Mutations in a nanobody directed at bacterial YunG

A phenylalanine near the end of a helix is the landmark of this site on YunG, a bacterial protein. A second phenylalanine follows it in the chain, and nearby helices present a mixture of aromatic rings and charged side chains. The binder is a nanobody of 119 residues that meets this surface with its loops CDR1, CDR2 and CDR3.

Target sequence: MISSSEENIKEFQNILYKCWSINSSSKWTSNNPANGQCGVTSLVVNDFFGGDILKTKTLEGWHYYNRIEDNRFDFTDSQFLEKPMYLDILSNREEAFSDTNTEQYEYLRSRIKEYYSNM

Starting nanobody: QWQLVESGGGLVQAGGSLRLSCTASGFSVRLNTMGWYRQTAGNEREWVAFIYPAGRLKYADSVKGRFTISRDNAKNTVYLQMNSLKPEDTAVYYCATQDWDGVTLTTYWGQGTPVTVSS

Predicted structure:
């Protein structure tokens, strides 16, 4: 059992903020670093925490996020002015990958791993 | 080269305990999901326990409460503490990790360490 899962989630969120860039999403800006990052981020969260990948429908298309130990986590919700309506539809790694590509995914997972290695 | 080397297997009486070790090289056990699997003759390998980079643990129902997976990041080593051993725990135990790049899934296995539990 994780001794403090809330602390692990918060730390991971902070690391994501530092690692997101134009190389993990073409929509990234300094004012909205989570923009366009949902597919790639849901995959890397799944790599580190396990659990499920979930999806919901937005006007812009599918939005991907995570479920860890029966709790919903949307690490990229800061990209939205208002929270989406979460339908919690079960998704998978292949569907989330369709929202990204190998270069963006490899970039983000490598940057996060590098960050942890230097801690 | 990603490599895994198991050790610690042997002969033990039912009710006894044994600790398996798996030392990794070429990658960090802290940053990759690590698993223990076991295999009896004539059967496919079955998963036993996982530890995710963020520290979340998972166990097969048959071993819950008896087995504990853990890791020592400084030694780049994963452990399986096996308590209250039963004859049906007799198997070759394998350490493993997987690497998925968005397209190709590669599984890296150790050589296996045999465990025999006598009645």
């Amino acid at each position: 059992m994780i001794s403090s899962s809330e602390e692990n989630i918060k730390e991971f969120q902070n690391i994501l903020y530092k690692c997101w860039s134009i190389n993990s999403s073409s929509k990234w800006t300094s004012n909205n670093p989570a923009n366009g990052q949902c597919g790639v981020t849901s995959l890397v969260v799944n790599d580190f925490f396990g659990g499920d990948i979930l999806k919901t429908k937005t006007l812009e298309g599918w939005h991907y996020y995570n479920r860890i130990e029966d709790n919903r986590f949307d690490f990229t919700d800061s990209q939205f002015l208002e929270k989406p309506m979460y339908l919690d539809i079960l998704s998978n790694r292949e569907e989330a990958f369709s929202d990204t590509n190998t270069e963006q995914y490899e970039y983000l997972r490598s940057r996060i791993k590098e960050y942890y290695s230097n801690m | 080269q990603w490599q895994l080397v198991e050790s610690g297997g042997g002969l033990v009486q039912a009710g006894g305990s044994l600790r398996l070790s798996c030392t990794a090289s070429g990658f960090s056990v802290r940053l990759n999901t690590m698993g223990w699997y076991r295999q009896t003759a004539g059967n496919e390998r079955e998963w036993v326990a996982f530890i995710y980079p963020a520290g979340r643990l998972k166990y097969a129902d048959s071993v819950k409460g008896r087995f504990t997976i853990s890791r020592d990041n400084a030694k780049n080593t994963v452990y399986l503490q096996m308590n209250s051993l039963k004859p049906e725990d007799t198997a070759v135990y394998y350490c493993a990790t997987q690497d998925w790049d968005g397209v190709t899934l590669t599984t890296y296995w150790g050589q296996g360490t045999p465990v025999t539990v006598s009645s």

Every structure and outcome here is computed, so the verdicts reflect predictions about the interface and not measurements of affinity. Numbering runs sequentially along each chain and follows no antibody scheme. Each trial makes a mutation in the best design so far, called the reference, and is judged against it.

Trial 1. The mutation is D to N at position 99, in CDR3, where the aspartate forms a salt bridge with target R109. It is predicted to be neutral, and the starting design remains the reference. N99 hydrogen-bonds to the same arginine, which suggests that a polar group of this size serves about equally well with or without a negative charge.

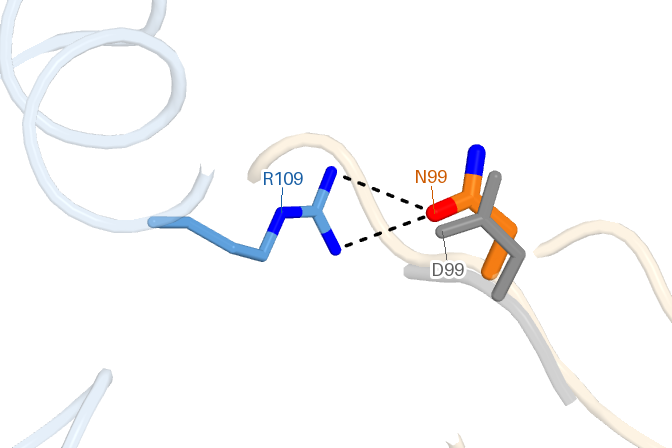
D to N at position 99 is shown beside target R109, with the old side chain in gray, the new one in orange and the target in blue. The close-ups each come from a single predicted structure, whose polar contacts are dashed; some don't hold up in repeat predictions, and the text doesn't count them.

Trial 2. In CDR2, Y to I at position 52 replaces a ring that rests against target F49 and G50. The predicted effect is strongly negative, and Y52 stays. The variant cannot be placed on the target with confidence. A short, branched side chain probably lacks the reach and the flat face needed to cover this turn from helix into loop.

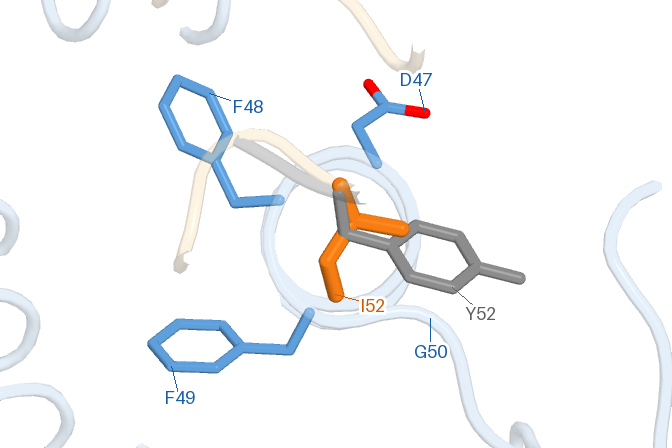
Y to I at position 52 is overlaid on the reference pose, with target D47, F48, F49 and G50.

Trial 3. L to K at position 57 alters a CDR2 residue that has no consistent contact with the target. The variant ranks better and becomes the reference. K57 has no lasting partner on the target either, so the contacts do not explain the gain. Lysine generally suits a water-exposed position better than leucine does, but that is only a possibility here.

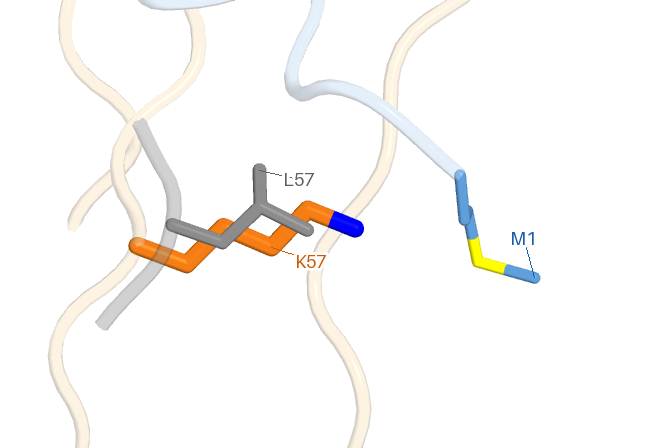
L to K at position 57 is shown with target M1.

Trial 4. W to L at position 100 exchanges a CDR3 tryptophan whose side chain lies against target L43, R93, F97 and Y105, and whose backbone hydrogen-bonds to target R109. The mutation is predicted to be deleterious and is dropped. Leucine keeps the backbone bond and the contact with R93, but no longer reaches L43, F97 or Y105. Elsewhere, binder N32 loses its hydrogen bond to target K113, and binder R56 gains one to the backbone of target F49. Binder D101 forms a salt bridge with R109 while coming close to the like-charged target E106. The new polar contacts apparently do not repay the loss of the indole's broad nonpolar surface.

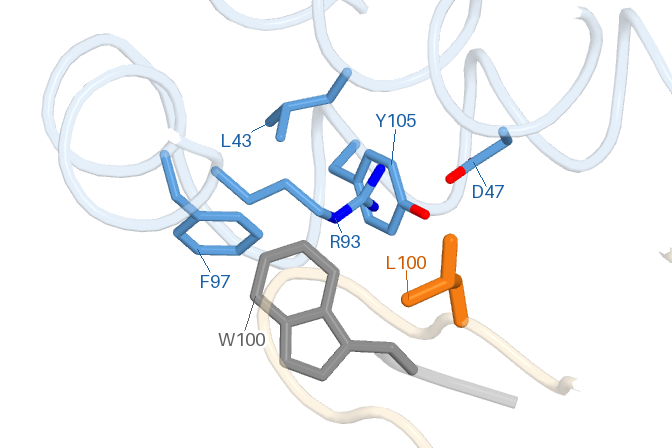
W to L at position 100 appears among target L43, D47, R93, F97 and Y105.

Trial 5. The mutation is L to Y at position 31, in CDR1, where leucine sits against target K113 and Y116. This design ranks far worse, leaving the reference unchanged. No reliable arrangement of the complex emerges. The space beside the lysine's hydrocarbon stem and the target's tyrosine ring may be too confined for a long, rigid aromatic side chain.

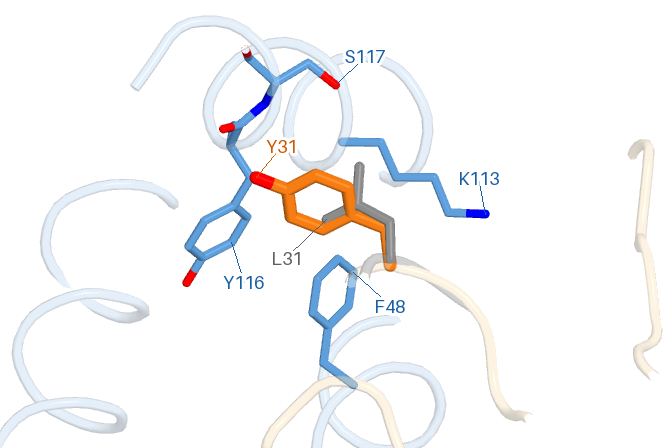
L to Y at position 31 is overlaid on the reference pose, near target F48, K113, Y116 and S117.

Trial 6. L to I at position 31 gives the same neighbor of target K113 and Y116 a different branching pattern at equal size. The predicted effect is neutral, and leucine is retained. I31 touches K113 but not Y116, and binder W100 loses its contacts with target L43, F97 and Y105. In return, binder A54 meets target F48, binder R56 hydrogen-bonds to the backbone of target F49, and binder D99 forms a salt bridge with K113. An aliphatic group of this size seems to fit, with gains and losses roughly cancelling.

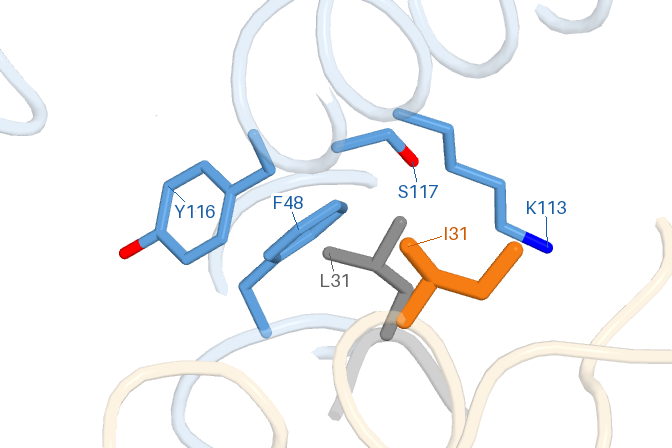
L to I at position 31 is shown with target F48, K113, Y116 and S117.

Trial 7. In CDR3, G to D at position 102 adds a charged side chain where glycine only grazes target F97 and Y105. The mutation is predicted to be strongly deleterious and is not kept. The variant's placement is too uncertain for contacts to be read. A plausible cause is that a carboxylate beside these aromatic rings must shed water and receives little in exchange.

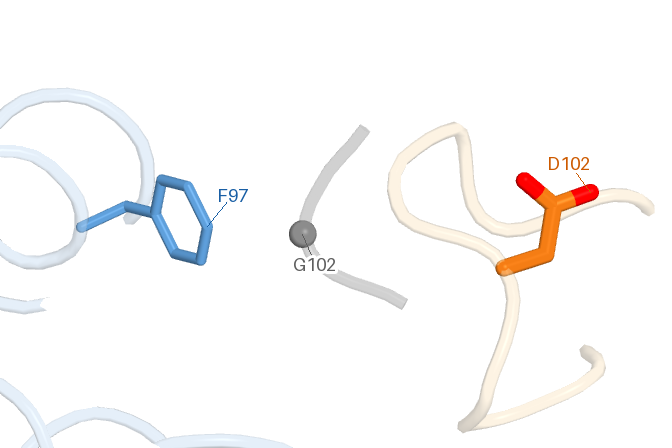
G to D at position 102 is overlaid on the reference pose, beside target F97.

Trial 8. P to H at position 53 changes the CDR2 proline that leans on target F48. The predicted effect is large and negative, so proline stays. The prediction does not settle on a trustworthy complex. The polar imidazole ring may be a poor match, in shape or in chemistry, for a spot occupied by a compact hydrocarbon group.

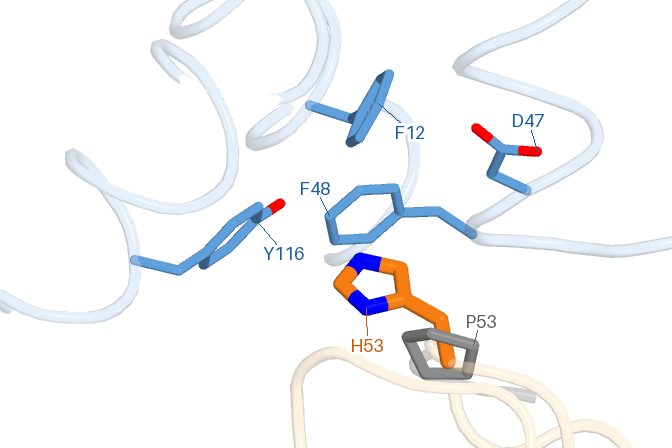
P to H at position 53 is overlaid on the reference pose, with target F12, D47, F48 and Y116.

Trial 9. The mutation is N to H at position 32, a CDR1 residue that hydrogen-bonds to target K113. The variant ranks far worse and is set aside. Histidine still bonds to K113, while binder L31 loses touch with target Y116 and binder R56 gains a hydrogen bond to the backbone of target F49. The larger ring may disturb the seating of CDR1, although such modest changes do not account for the size of the drop.

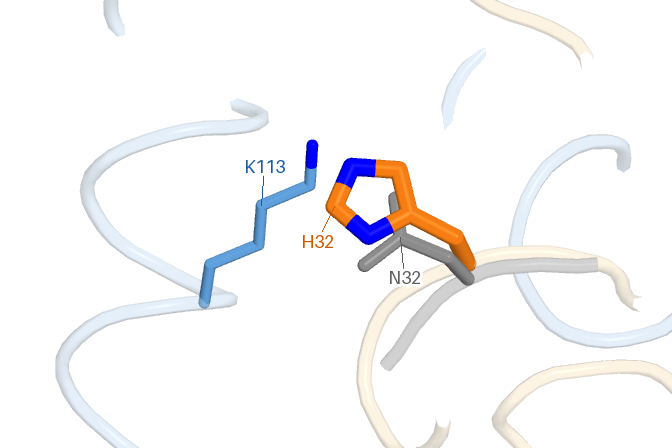
N to H at position 32 is shown beside target K113.

Trial 10. Y to N at position 52 puts a small amide in place of the ring lying on target F49 and G50. The predicted effect is strongly negative, and the reference stands. As with isoleucine, no dependable binding geometry is found. Since neither a smaller nonpolar residue nor a smaller polar one substitutes for tyrosine, its broad aromatic face is probably what matters.

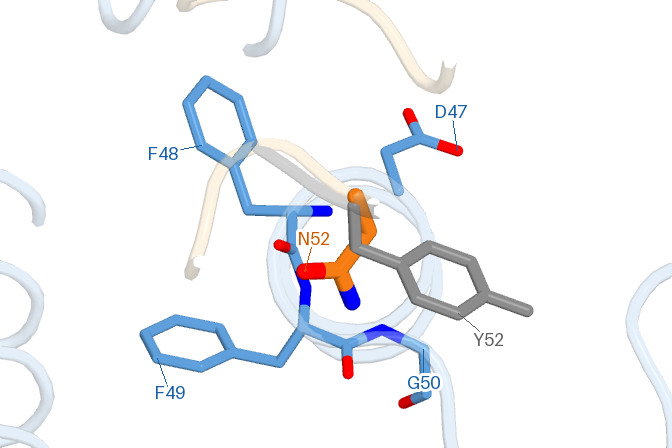
Y to N at position 52 is overlaid on the reference pose, near target D47, F48, F49 and G50.

Trial 11. P to I at position 53 trades the proline against target F48 for a branched aliphatic residue. The mutation is predicted to be neutral and is not carried forward. I53 preserves that contact and adds a backbone-to-backbone hydrogen bond with F48, plausibly through the amide hydrogen that proline lacks. Binder A54 also comes against F48, and binder R56 bonds to the backbone of target F49. In CDR1, the backbone of L31 takes over from N32 in bonding to target K113, and R30 no longer rests against target Y116. Set beside histidine, the result suggests that aliphatic character counts for more here than proline's rigidity.

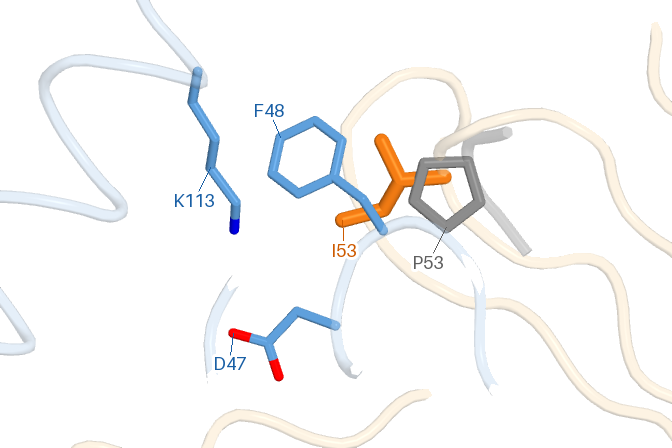
P to I at position 53 is shown with target D47, F48 and K113.

Trial 12. The mutation is W to N at position 100, where the indole spans target L43, R93, F97 and Y105 and the backbone bonds to target R109. The design ranks worse, and tryptophan remains. N100 holds on to R93 and R109 and gains a hydrogen bond to target D47, but gives up L43, F97 and Y105. Binder A54 now touches target F48, binder R56 bonds to the backbone of target F49, and the backbone of binder G102 bonds to R93, while binder N32 releases target K113. Once more, added polar contacts seem unable to replace a large nonpolar surface.

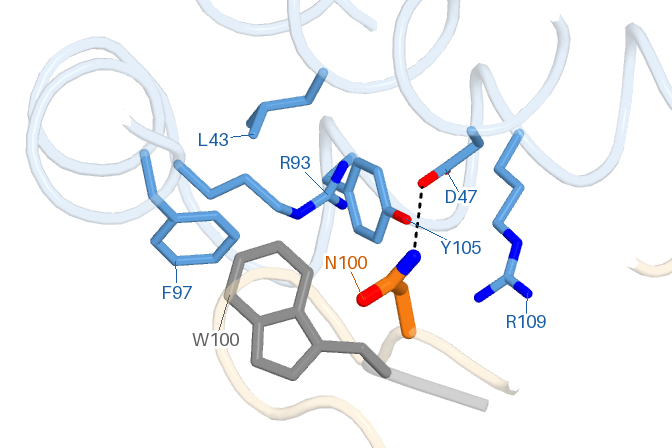
W to N at position 100 appears among target L43, D47, R93, F97, Y105 and R109.

Trial 13. Y to W at position 52 enlarges the ring that covers target F49 and G50. The mutation is predicted to be beneficial and joins K57 in a new reference. W52 maintains those contacts and extends to target F48. The wider indole likely covers more of the helix end, where glycine leaves the backbone open to a flat partner, and this reading agrees with the losses seen for isoleucine and asparagine.

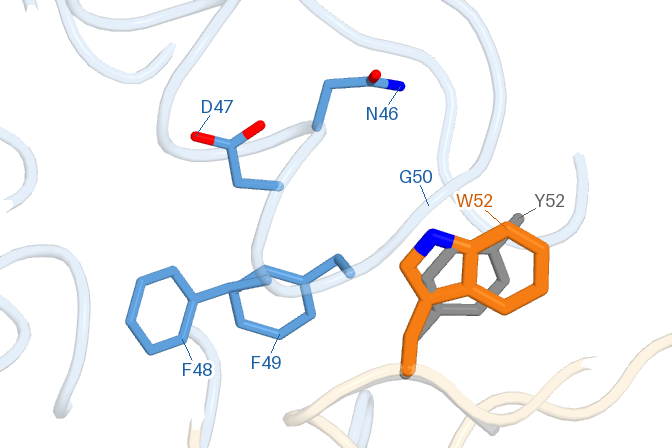
Y to W at position 52 is shown with target N46, D47, F48, F49 and G50.

Trial 14. L to Y at position 31 is now made in the reference carrying W52, in which the leucine lies against target K113. The variant ranks far worse, and L31 is kept. Again the nanobody has no well-defined position on the target. The same outcome in both backgrounds points to a local problem, most likely the bulk of the ring.

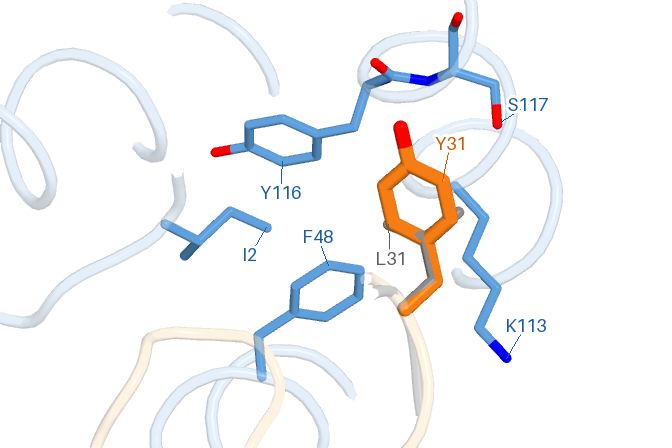
L to Y at position 31 is overlaid on the reference pose, with target I2, F48, K113, Y116 and S117.

Trial 15. W to Y at position 100 substitutes another aromatic residue for the tryptophan that contacts target L43, R93, F97 and Y105 and bonds through its backbone to target R109. The predicted effect is strongly negative, and the mutation is discarded. Y100 retains only the R93 contact and the backbone bond. Aromaticity alone appears insufficient, and the size and shape of the indole probably matter. The contacts do not explain why the penalty exceeds that for leucine or asparagine, which are judged against an earlier reference.

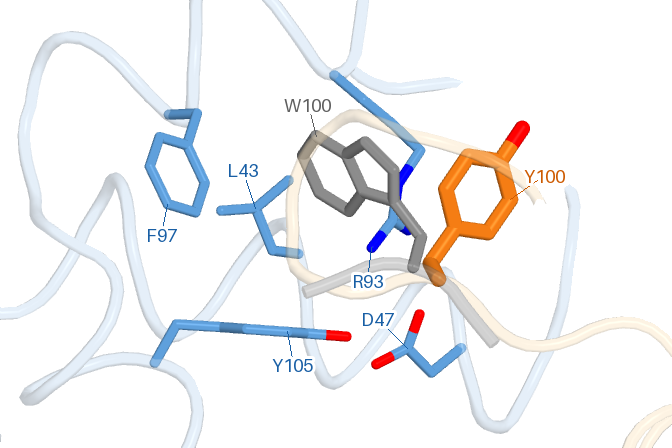
W to Y at position 100 is shown among target L43, D47, R93, F97 and Y105.

Trial 16. G to V at position 102 places a branched nonpolar side chain where glycine just brushes target F97 and Y105. The predicted effect is positive, and the variant becomes the reference. V102 settles against both rings, and its backbone hydrogen-bonds to target R93. The nanobody shifts, so that its W100 leaves target L43 and F97 and meets target D47. Binder A54 gains contact with target F48, binder R56 bonds to the backbone of target F49, and binder R30 loses its bond to the backbone of target Y116. Given the result with aspartate, the likely benefit is nonpolar cover for the aromatic patch, though the shift may also contribute.

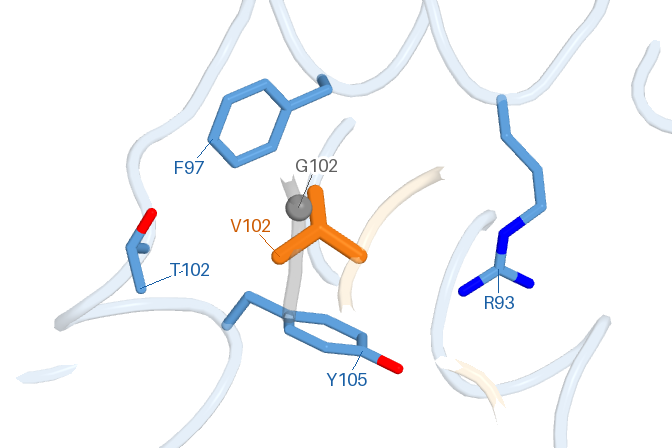
G to V at position 102 is shown with target R93, F97, T102 and Y105.

The best design overall combines L to K at position 57, Y to W at position 52 and G to V at position 102. It ranks far better than the starting nanobody, and its interface is predicted with confidence.

Final nanobody: QWQLVESGGGLVQAGGSLRLSCTASGFSVRLNTMGWYRQTAGNEREWVAFIWPAGRKKYADSVKGRFTISRDNAKNTVYLQMNSLKPEDTAVYYCATQDWDVVTLTTYWGQGTPVTVSS

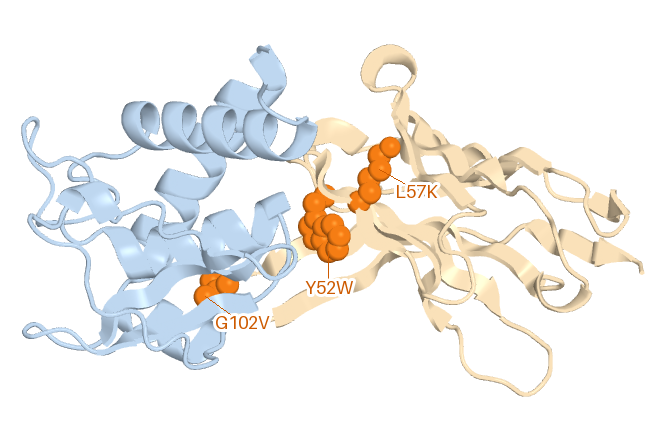
The whole final complex is shown with the target in pale blue, the binder in pale orange and the side chains that differ from the start as orange spheres.

The predictions favor a binder that covers two aromatic patches on YunG. At the first, formed by target F48 and F49 with the adjoining G50, CDR2 does best with a broad aromatic residue at position 52, tryptophan ahead of tyrosine, and an aliphatic one, proline or isoleucine, at position 53. Binder A54 adds backbone hydrogen bonds to target N8 and F48, and binder R56 forms a salt bridge with target E69, although neither position is tested by mutation. Lysine is preferred to leucine at position 57, for no reason visible in the contacts.

At the second patch, around target F97 and Y105 and the neighboring R93, the predictions favor tryptophan at CDR3 position 100, with its backbone bonded to target R109, and a small nonpolar side chain, valine, at position 102. The charge at position 99 appears dispensable. In CDR1, leucine or isoleucine at position 31 suits the surface of target K113, and asparagine is preferred at position 32.

The choices predicted to be deleterious are smaller nonaromatic residues at position 52, any tested replacement for W100, tyrosine at position 31, histidine at position 32 or 53, and aspartate at position 102. On this surface, the predictions reward well-fitted nonpolar and aromatic contact more reliably than additional hydrogen bonds.